# Recognizing a lysine-rich site on a Clostridium TIGR04540 family protein

A surface rich in lysine poses a particular chemical problem. Its charged groups are flexible and well hydrated, so a binder must compensate for the water it displaces while also fitting whatever nonpolar surface lies between them. The site considered here, on a TIGR04540 family protein from Clostridium, was of this kind.

The target sequence, possibly one domain of the protein: MNNYILYPKSVVQLADEIKKLCDNYWQNNISADEVKKYIEIWARDTEFLFYNNEVKEESLNKSIKKIIGKKRINLIFTLLKK

The starting minibinder, of 63 residues: SPAEAEEQGEPSPLLERAIERTNRKVAAVERRGSGPRARRAIRRLDREFDRTVDRVDAIYAAQ

This is the structural model for those sequences.
């Protein structure tokens, strides 16, 4: 299912959505553009995703990094560069 | 190990338990409402989870 919560209320809820997003990309269910779109929406609208609204790995919420894991972090920033 | 679990994209066992516990607490808050009290309770759960992440990291760093 490709339904995502656009306005997650908690750190854990957002992290779970990000995991689902990345996993769907690896399963070929969504495109790179869709991944970028949701990450940008959450970065804009969810204050706890990136420190100081700086979209870079160093600013990514530590607890979210721990939940989603290094492989998903690498995927996200690889796709954001495109 | 916890480092290996993070490398593979999976939480460590201690962190996984904390995630499940926090998810249950958030769900309980959401069942009761969405007003100012619910929002405050969720922010408290987020801060508690952040502290739990730090505690889990410290436990594994001591090994």
């Amino acid at each position: 299912m490709n339904n995502y919560i656009l306005y997650p209320k908690s750190v854990v809820q957002l992290a779970d959505e990000i995991k689902k997003l990345c996993d769907n990309y690896w399963q070929n269910n969504i495109s790179a553009d869709e991944v970028k779109k949701y990450i940008e929406i959450w970065a804009r609208d969810t204050e706890f995703l990136f420190y100081n609204n700086e979209v870079k790995e160093e600013s990514l919420n530590k607890s979210i990094k721990k939940i989603i894991g290094k492989k998903r972090i690498n995927l996200i920033f690889t796709l954001l560069k495109k | 190990s916890p480092a290996e679990a993070e490398e593979q994209g999976e939480p460590s066992p201690l962190l996984e338990r904390a995630i499940e516990r926090t998810n249950r607490k958030v769900a309980a808050v959401e069942r009761r409402g969405s007003g100012p009290r619910a929002r405050r309770a969720i922010r408290r759960l987020d801060r508690e989870f952040d502290r739990t992440v730090d505690r889990v990291d410290a436990i594994y760093a001591a090994q």

All structures and outcomes below came from computational prediction, and none was confirmed by experiment.

In the starting model, the binder's second and third helices covered a nonpolar patch formed by target V12 and I67, using I19, T22 and F49. Binder N23 hydrogen-bonded to target D16, D46 to the backbone of target V11, and D50 to target S63. Binder E6 and D57 formed salt bridges with target K66, as D54 did with target K62. Each new design was made from the best so far, the incumbent, and compared with it.

## P11E

The P11E design ranked lower than the starting sequence, which remained the incumbent. Binder P11, in the loop after the first helix, had only grazed target I67. Glutamate formed a salt bridge with target K19 but also lay near the negative charge of target D16. That repulsion, or the loss of proline's rigidity, may have outweighed the new pairing.

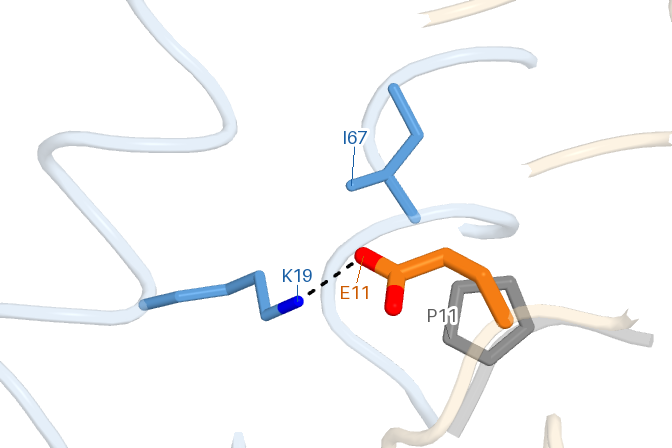
P11E beside target K19 and I67, with the old side chain in gray, the new one in orange and target residues in blue. In every panel, a dashed line is a polar contact in that particular model; some don't hold up in repeat predictions, and the text doesn't count them.

## V56I

With V56I, predicted affinity was higher, and this design became the incumbent. Neither valine nor isoleucine at this third-helix position kept up a contact with the target. Elsewhere, the backbone of binder E7 gained hydrogen bonds to the backbone of target K70 and K71, while binder G9 lost its backbone bond to target R72. The larger side chain may have adjusted packing within the binder, but no direct contact explained the gain.

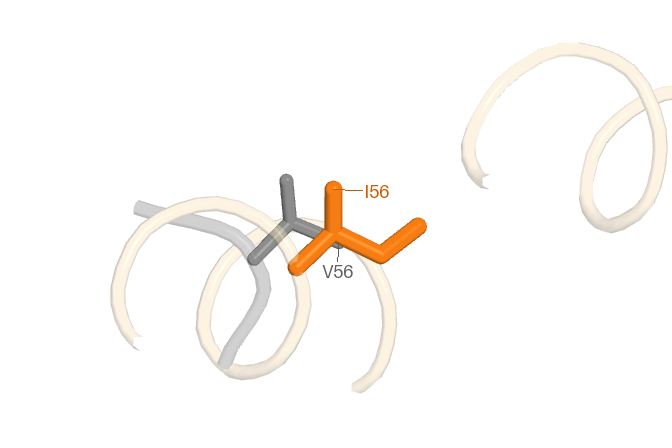
V56I, with no target residue near enough to be drawn.

## E7K+F49V

Combining E7K with F49V gave a design that ranked far lower. In the first helix, lysine lost the hold that E7 had on target K70 and K71. In the third, F49 had spanned target V12, S63 and I67, whereas valine reached only V12, and the binder shifted. A positive charge beside lysines and a shrunken hydrophobic contact were both plausible costs, and their shares could not be separated.

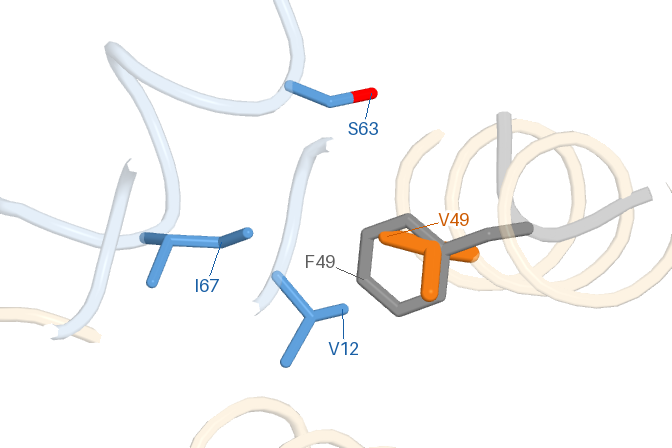
F49V with target V12, S63 and I67.

## I19L

Predicted affinity was far lower for I19L. In the incumbent, this second-helix isoleucine rested against target I67, and leucine touched both I67 and target V12. The contacts therefore did not account for the loss. Because the two side chains are isomers, the result suggested that shape, perhaps the branch close to the backbone, mattered beyond hydrophobicity alone.

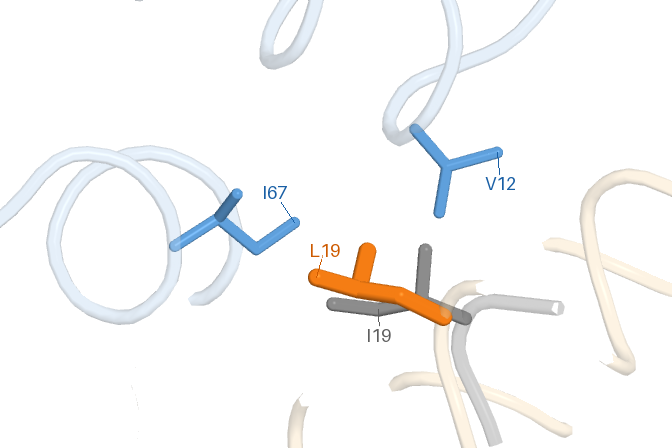
I19L with target V12 and I67.

## I42Y+F49W

The I42Y+F49W design ranked far below the incumbent. Binder I42, on the third helix, had lain against target K9 and S10, and tyrosine kept only K9. Tryptophan preserved the packing partners of binder F49 and added a hydrogen bond to target S63, but the first helix lost interactions with target K66 and K70. Extra bulk at either position may have disturbed how the binder was seated.

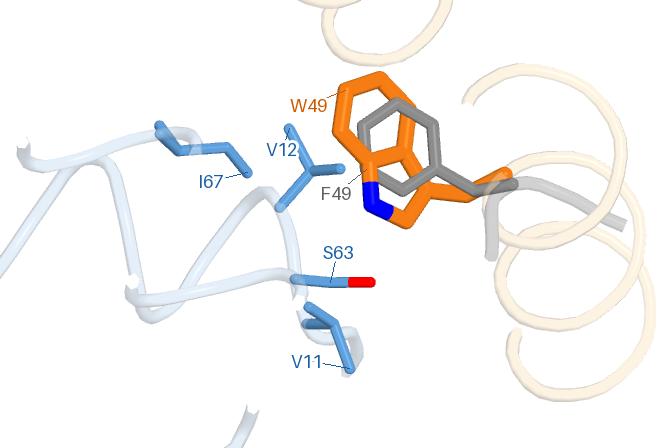
F49W with target V11, V12, S63 and I67.

## P11T

P11T lowered the predicted affinity. The loop proline had brushed target K19, and threonine made similarly marginal contact with target K19 and I67. Binder G9 recovered its bond to target R72, but the backbone bonds from binder E7 to target K70 and K71 disappeared. Since a charged and a neutral replacement had both fared worse, proline's restraint of the loop was a likely common factor.

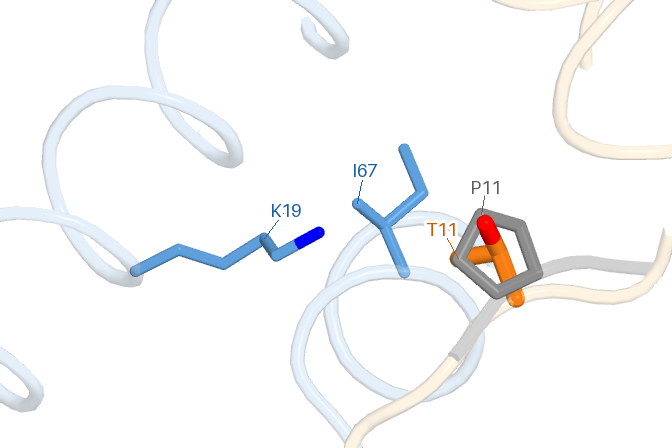
P11T with target K19 and I67.

## E30N

The design carrying E30N ranked lower. Binder E30, on the second helix, had made glancing contact with target K9 and Q13, and the shorter, neutral asparagine only skimmed K9. Opposite charges attract without close packing, so the glutamate may have contributed more than its light contacts implied.

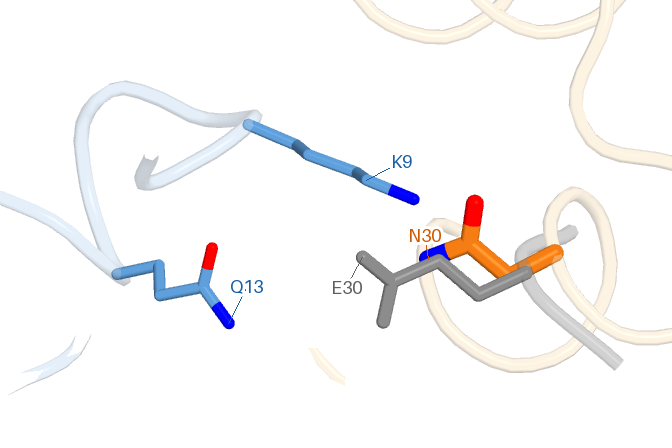
E30N with target K9 and Q13.

## N23F+E30K

Predicted affinity fell far below the incumbent's with N23F+E30K. The binder could not be placed reliably, so its new contacts were unknown. Phenylalanine could not supply the hydrogen bond from binder N23 to target D16, and lysine reversed a charge that had sat near target K9. Either second-helix substitution could have been responsible.

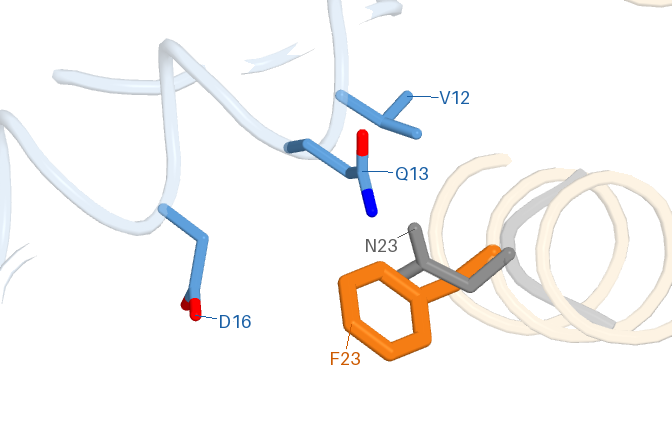
N23F with target V12, Q13 and D16.

## D46L

On its own, D46L ranked far lower. The third-helix aspartate had nestled against target S10 and V11 and hydrogen-bonded to the V11 backbone. With leucine, no dependable binding arrangement emerged. Backbone NH groups at the start of a helix lack partners within that helix, and a carboxylate suits them well. Leucine, similar in shape but nonpolar, presumably failed because it could not provide this cap.

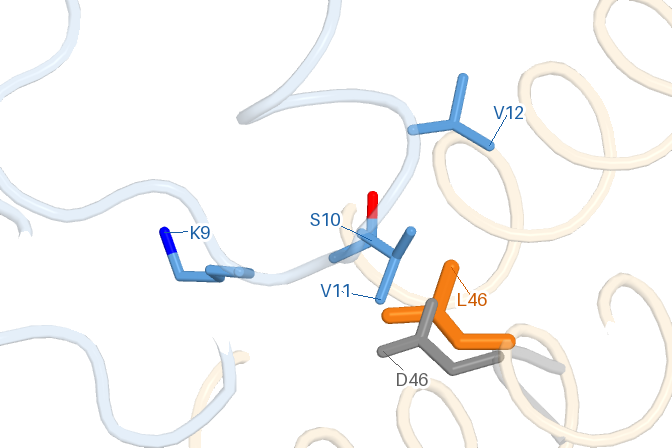
D46L laid onto the earlier design's pose, with target K9, S10, V11 and V12.

## G9A

G9A gave a far lower predicted affinity. In the incumbent, the backbone of this loop glycine hydrogen-bonded to target K19. Alanine merely grazed target R72, while binder E6 lost its contacts with target K66 and binder E7 its backbone bond to target K70. Glycine permits backbone angles that are costly for other residues, and the loop may have needed them to position the first helix.

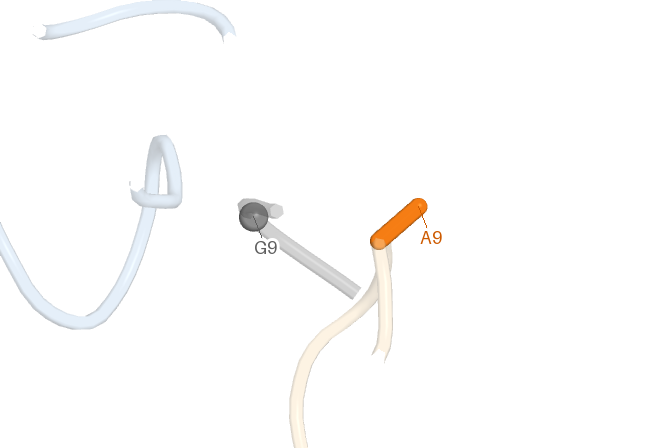
G9A, with the old binder laid onto the new pose and no target residue close enough to be drawn.

## I19W

The I19W design ranked far lower. Where isoleucine had touched target I67, tryptophan spread across target V12, D16, K19 and I67 and hydrogen-bonded to D16. Further contacts appeared elsewhere, but binder E7 lost its backbone bonds to target K70 and K71. As with leucine, touching more of the target did not help, which again suggested a position sensitive to shape.

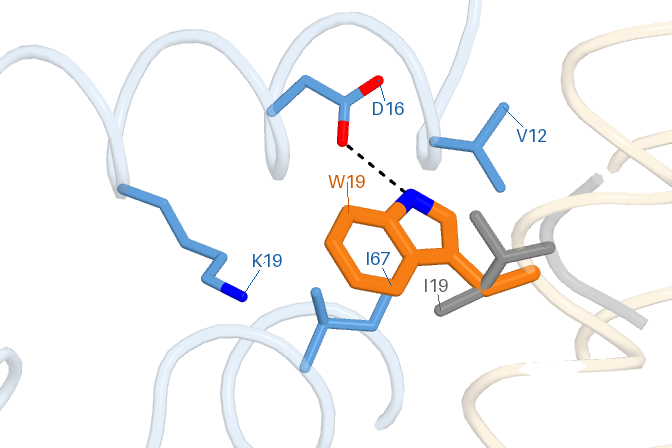
I19W with target V12, D16, K19 and I67.

## E7L+D54A

Together, E7L and D54A left the predicted affinity far lower. Leucine kept none of the contacts of binder E7 with target K70 and K71, and alanine removed the third helix's salt bridge to target K62. A backbone bond from binder G9 to target R72 did not compensate. Each substitution removed an acid facing a basic surface, so either or both may have mattered.

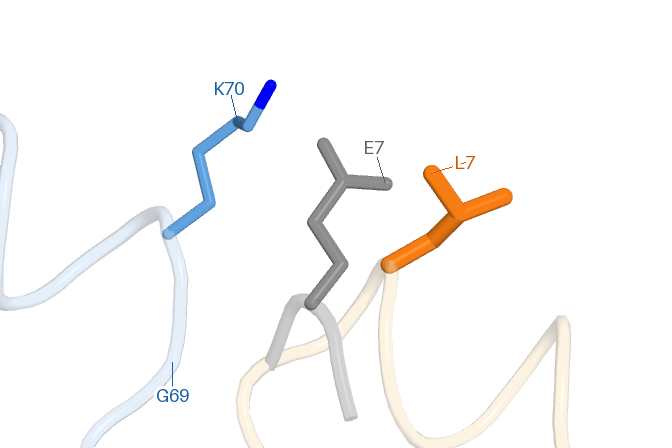
E7L with target G69 and K70.

## V53Y

V53Y ranked higher and joined V56I in the incumbent. Valine on the third helix had simply leaned on target K66. Tyrosine kept that packing and also hydrogen-bonded to the K66 backbone, a partner less mobile than the tip of a lysine.

The binder shifted as well. Its E6 left target K66 for salt bridges with target K19 and R72, and its E7 now bonded to the backbone of target K70 through the side chain instead of the main chain. The gain may have reflected both the tyrosine's bond and this rearrangement.

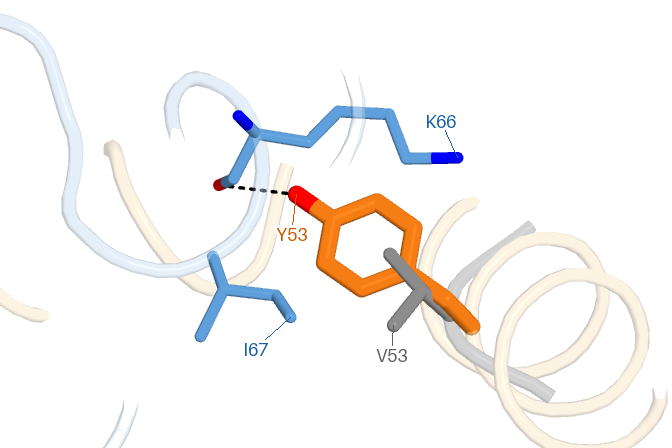
V53Y with target K66 and I67, the old binder laid onto the new pose.

## A3R

Against the new incumbent, A3R ranked far lower. The first-helix alanine had sat lightly against target K66, I67 and G69, whereas arginine found no lasting partner. Binder E16 gained a salt bridge with target K19, but binder E7 lost its bonds to the backbone of target K70 and K71. A long cationic side chain was probably a poor match for this close, basic approach.

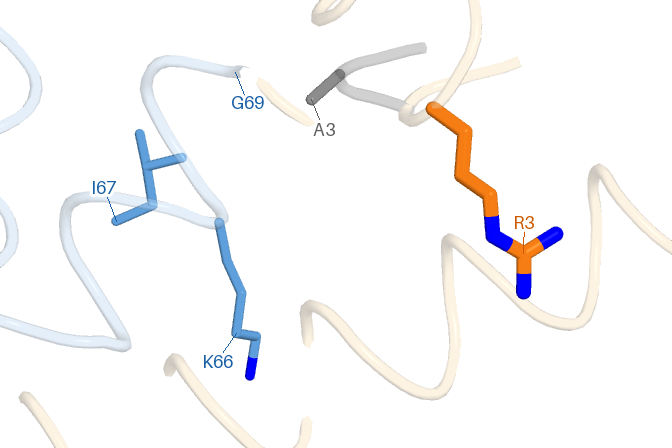
A3R with target K66, I67 and G69.

## T22N

Predicted affinity was lower with T22N. Both residues at this second-helix position touched target V12, but the binder moved, and its E6 lost the salt bridges to target K19 and R72 while its E7 and Q8 made new backbone bonds. Threonine offers a methyl group to a neighboring valine, and the more polar asparagine may have fitted there less well.

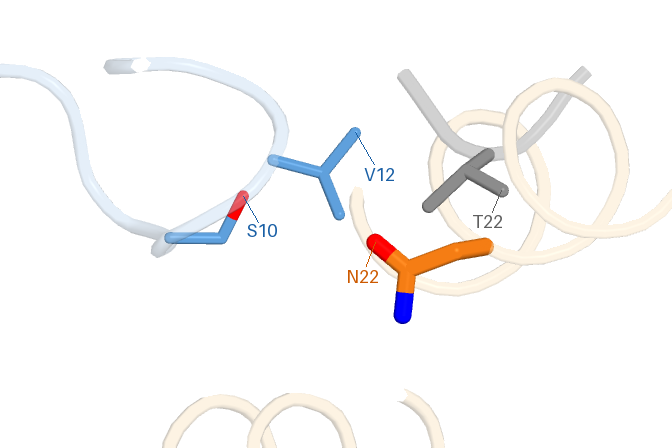
T22N with target S10 and V12.

## P13N+T22N

The pair P13N+T22N ranked far lower than the incumbent. Binder P13, at the start of the second helix, had made no persistent target contact, while T22 had rested on target V12. The new complex was too uncertain to interpret. The drop exceeded that for T22N alone, suggesting that P13N added a cost in this particular combination.

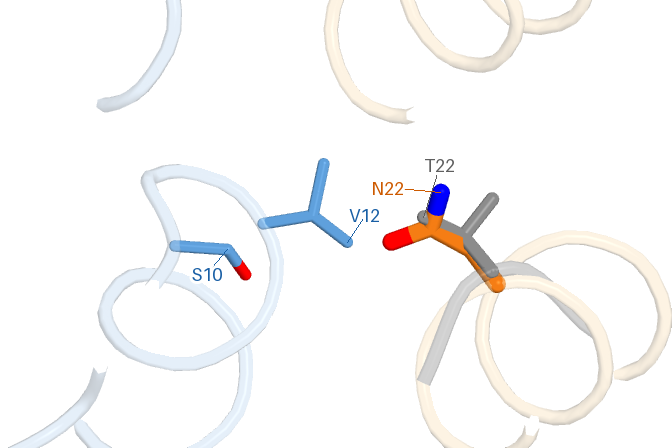
T22N with target S10 and V12, the variant laid onto the earlier design's pose.

## P2N+D46N

For P2N+D46N, predicted affinity was far lower. Binder P2, in the first helix, had no regular target partner, whereas D46 had bonded to the backbone of target V11 and V12. The variant had no trustworthy placement. Loss of the charged cap would fit both this result and D46L, although a contribution from P2N could not be excluded.

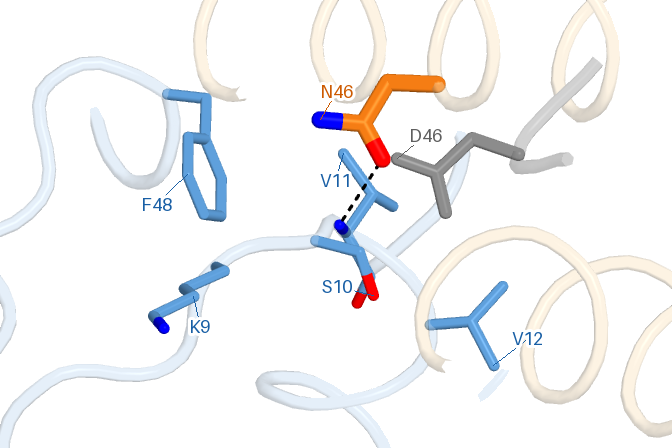
D46N with target K9, S10, V11, V12 and F48.

## D50E

D50E placed the design far lower in rank. The third-helix aspartate had hydrogen-bonded to target S63 and formed a salt bridge with target K66. Glutamate only skimmed target K62 and S63, and as the binder shifted, its E6 lost the bridges to target K19 and R72. The charge was unchanged, so the extra methylene probably carried the carboxylate out of register with its partners.

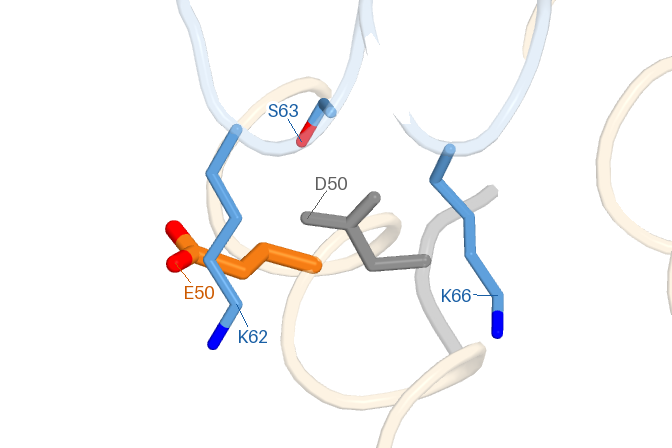
D50E with target K62, S63 and K66.

## E7D+P13N

The E7D+P13N design ranked higher and became the incumbent. Aspartate retained the hydrogen bonds to the backbone of target K70 and K71 and the packing on K71, while giving up glutamate's packing against target G69 and K70. Binder N13, like the proline before it, had no stable target contact, and binder Y53 gained contact with target I67. A shorter acid may make the same bonds at a smaller cost in flexibility, but neither substitution was tested alone, so neither could be credited.

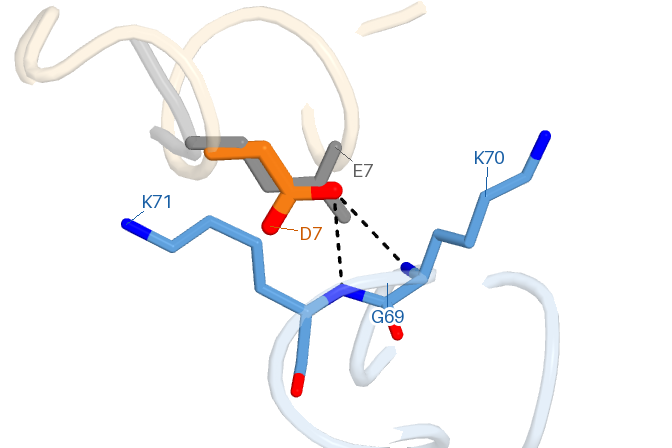
E7D with target G69, K70 and K71.

## What the target asked of a binder

The best design was E7D+P13N+V53Y+V56I, which ranked far higher than the start and had a confidently predicted interface.

Its sequence: SPAEAEDQGEPSNLLERAIERTNRKVAAVERRGSGPRARRAIRRLDREFDRTYDRIDAIYAAQ

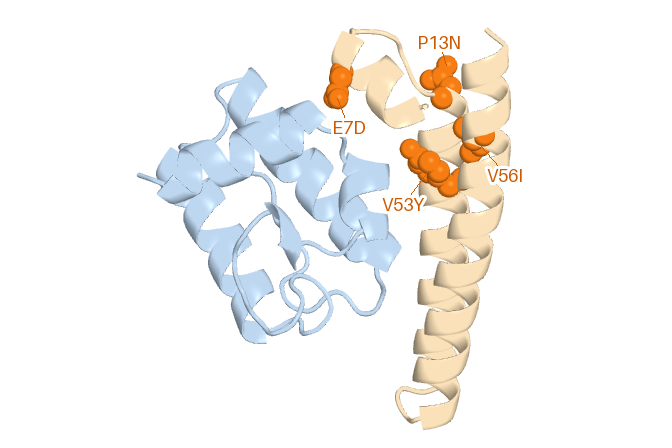
The final complex, with the target in pale blue, the binder in pale orange and side chains that differ from the start as orange spheres.

The predictions favored a closely fitted, largely nonpolar center over target V12 and I67: isoleucine at binder position 19, threonine at 22 and phenylalanine at 49, with isoleucine at 42 against target K9 and S10. The evidence for positions 42 and 49 came only from paired substitutions. Tyrosine at 53 combined packing with a bond to the backbone of target K66, and isoleucine at 56 helped without a steady contact of its own.

Around this center, the favored polar groups were short and precisely placed. Binder D46 capped the backbone at target V11 and V12, D50 linked target S63 and K66, and N23 met target D16. At the rim, an acid at binder position 7 engaged the backbone of target K70 and K71, E6 paired with target K19 and R72, and E30 lay against target K9. The binder's loop fared best with G9 and P11 intact.

The predictions disfavored designs that removed these acids at positions 7, 30 or 46, lengthened the one at 50, brought positive charge toward the target's lysines, or reshaped the central hydrophobic residues. Added contacts were no guarantee of higher predicted affinity, particularly when the first helix lost its hold on the target backbone.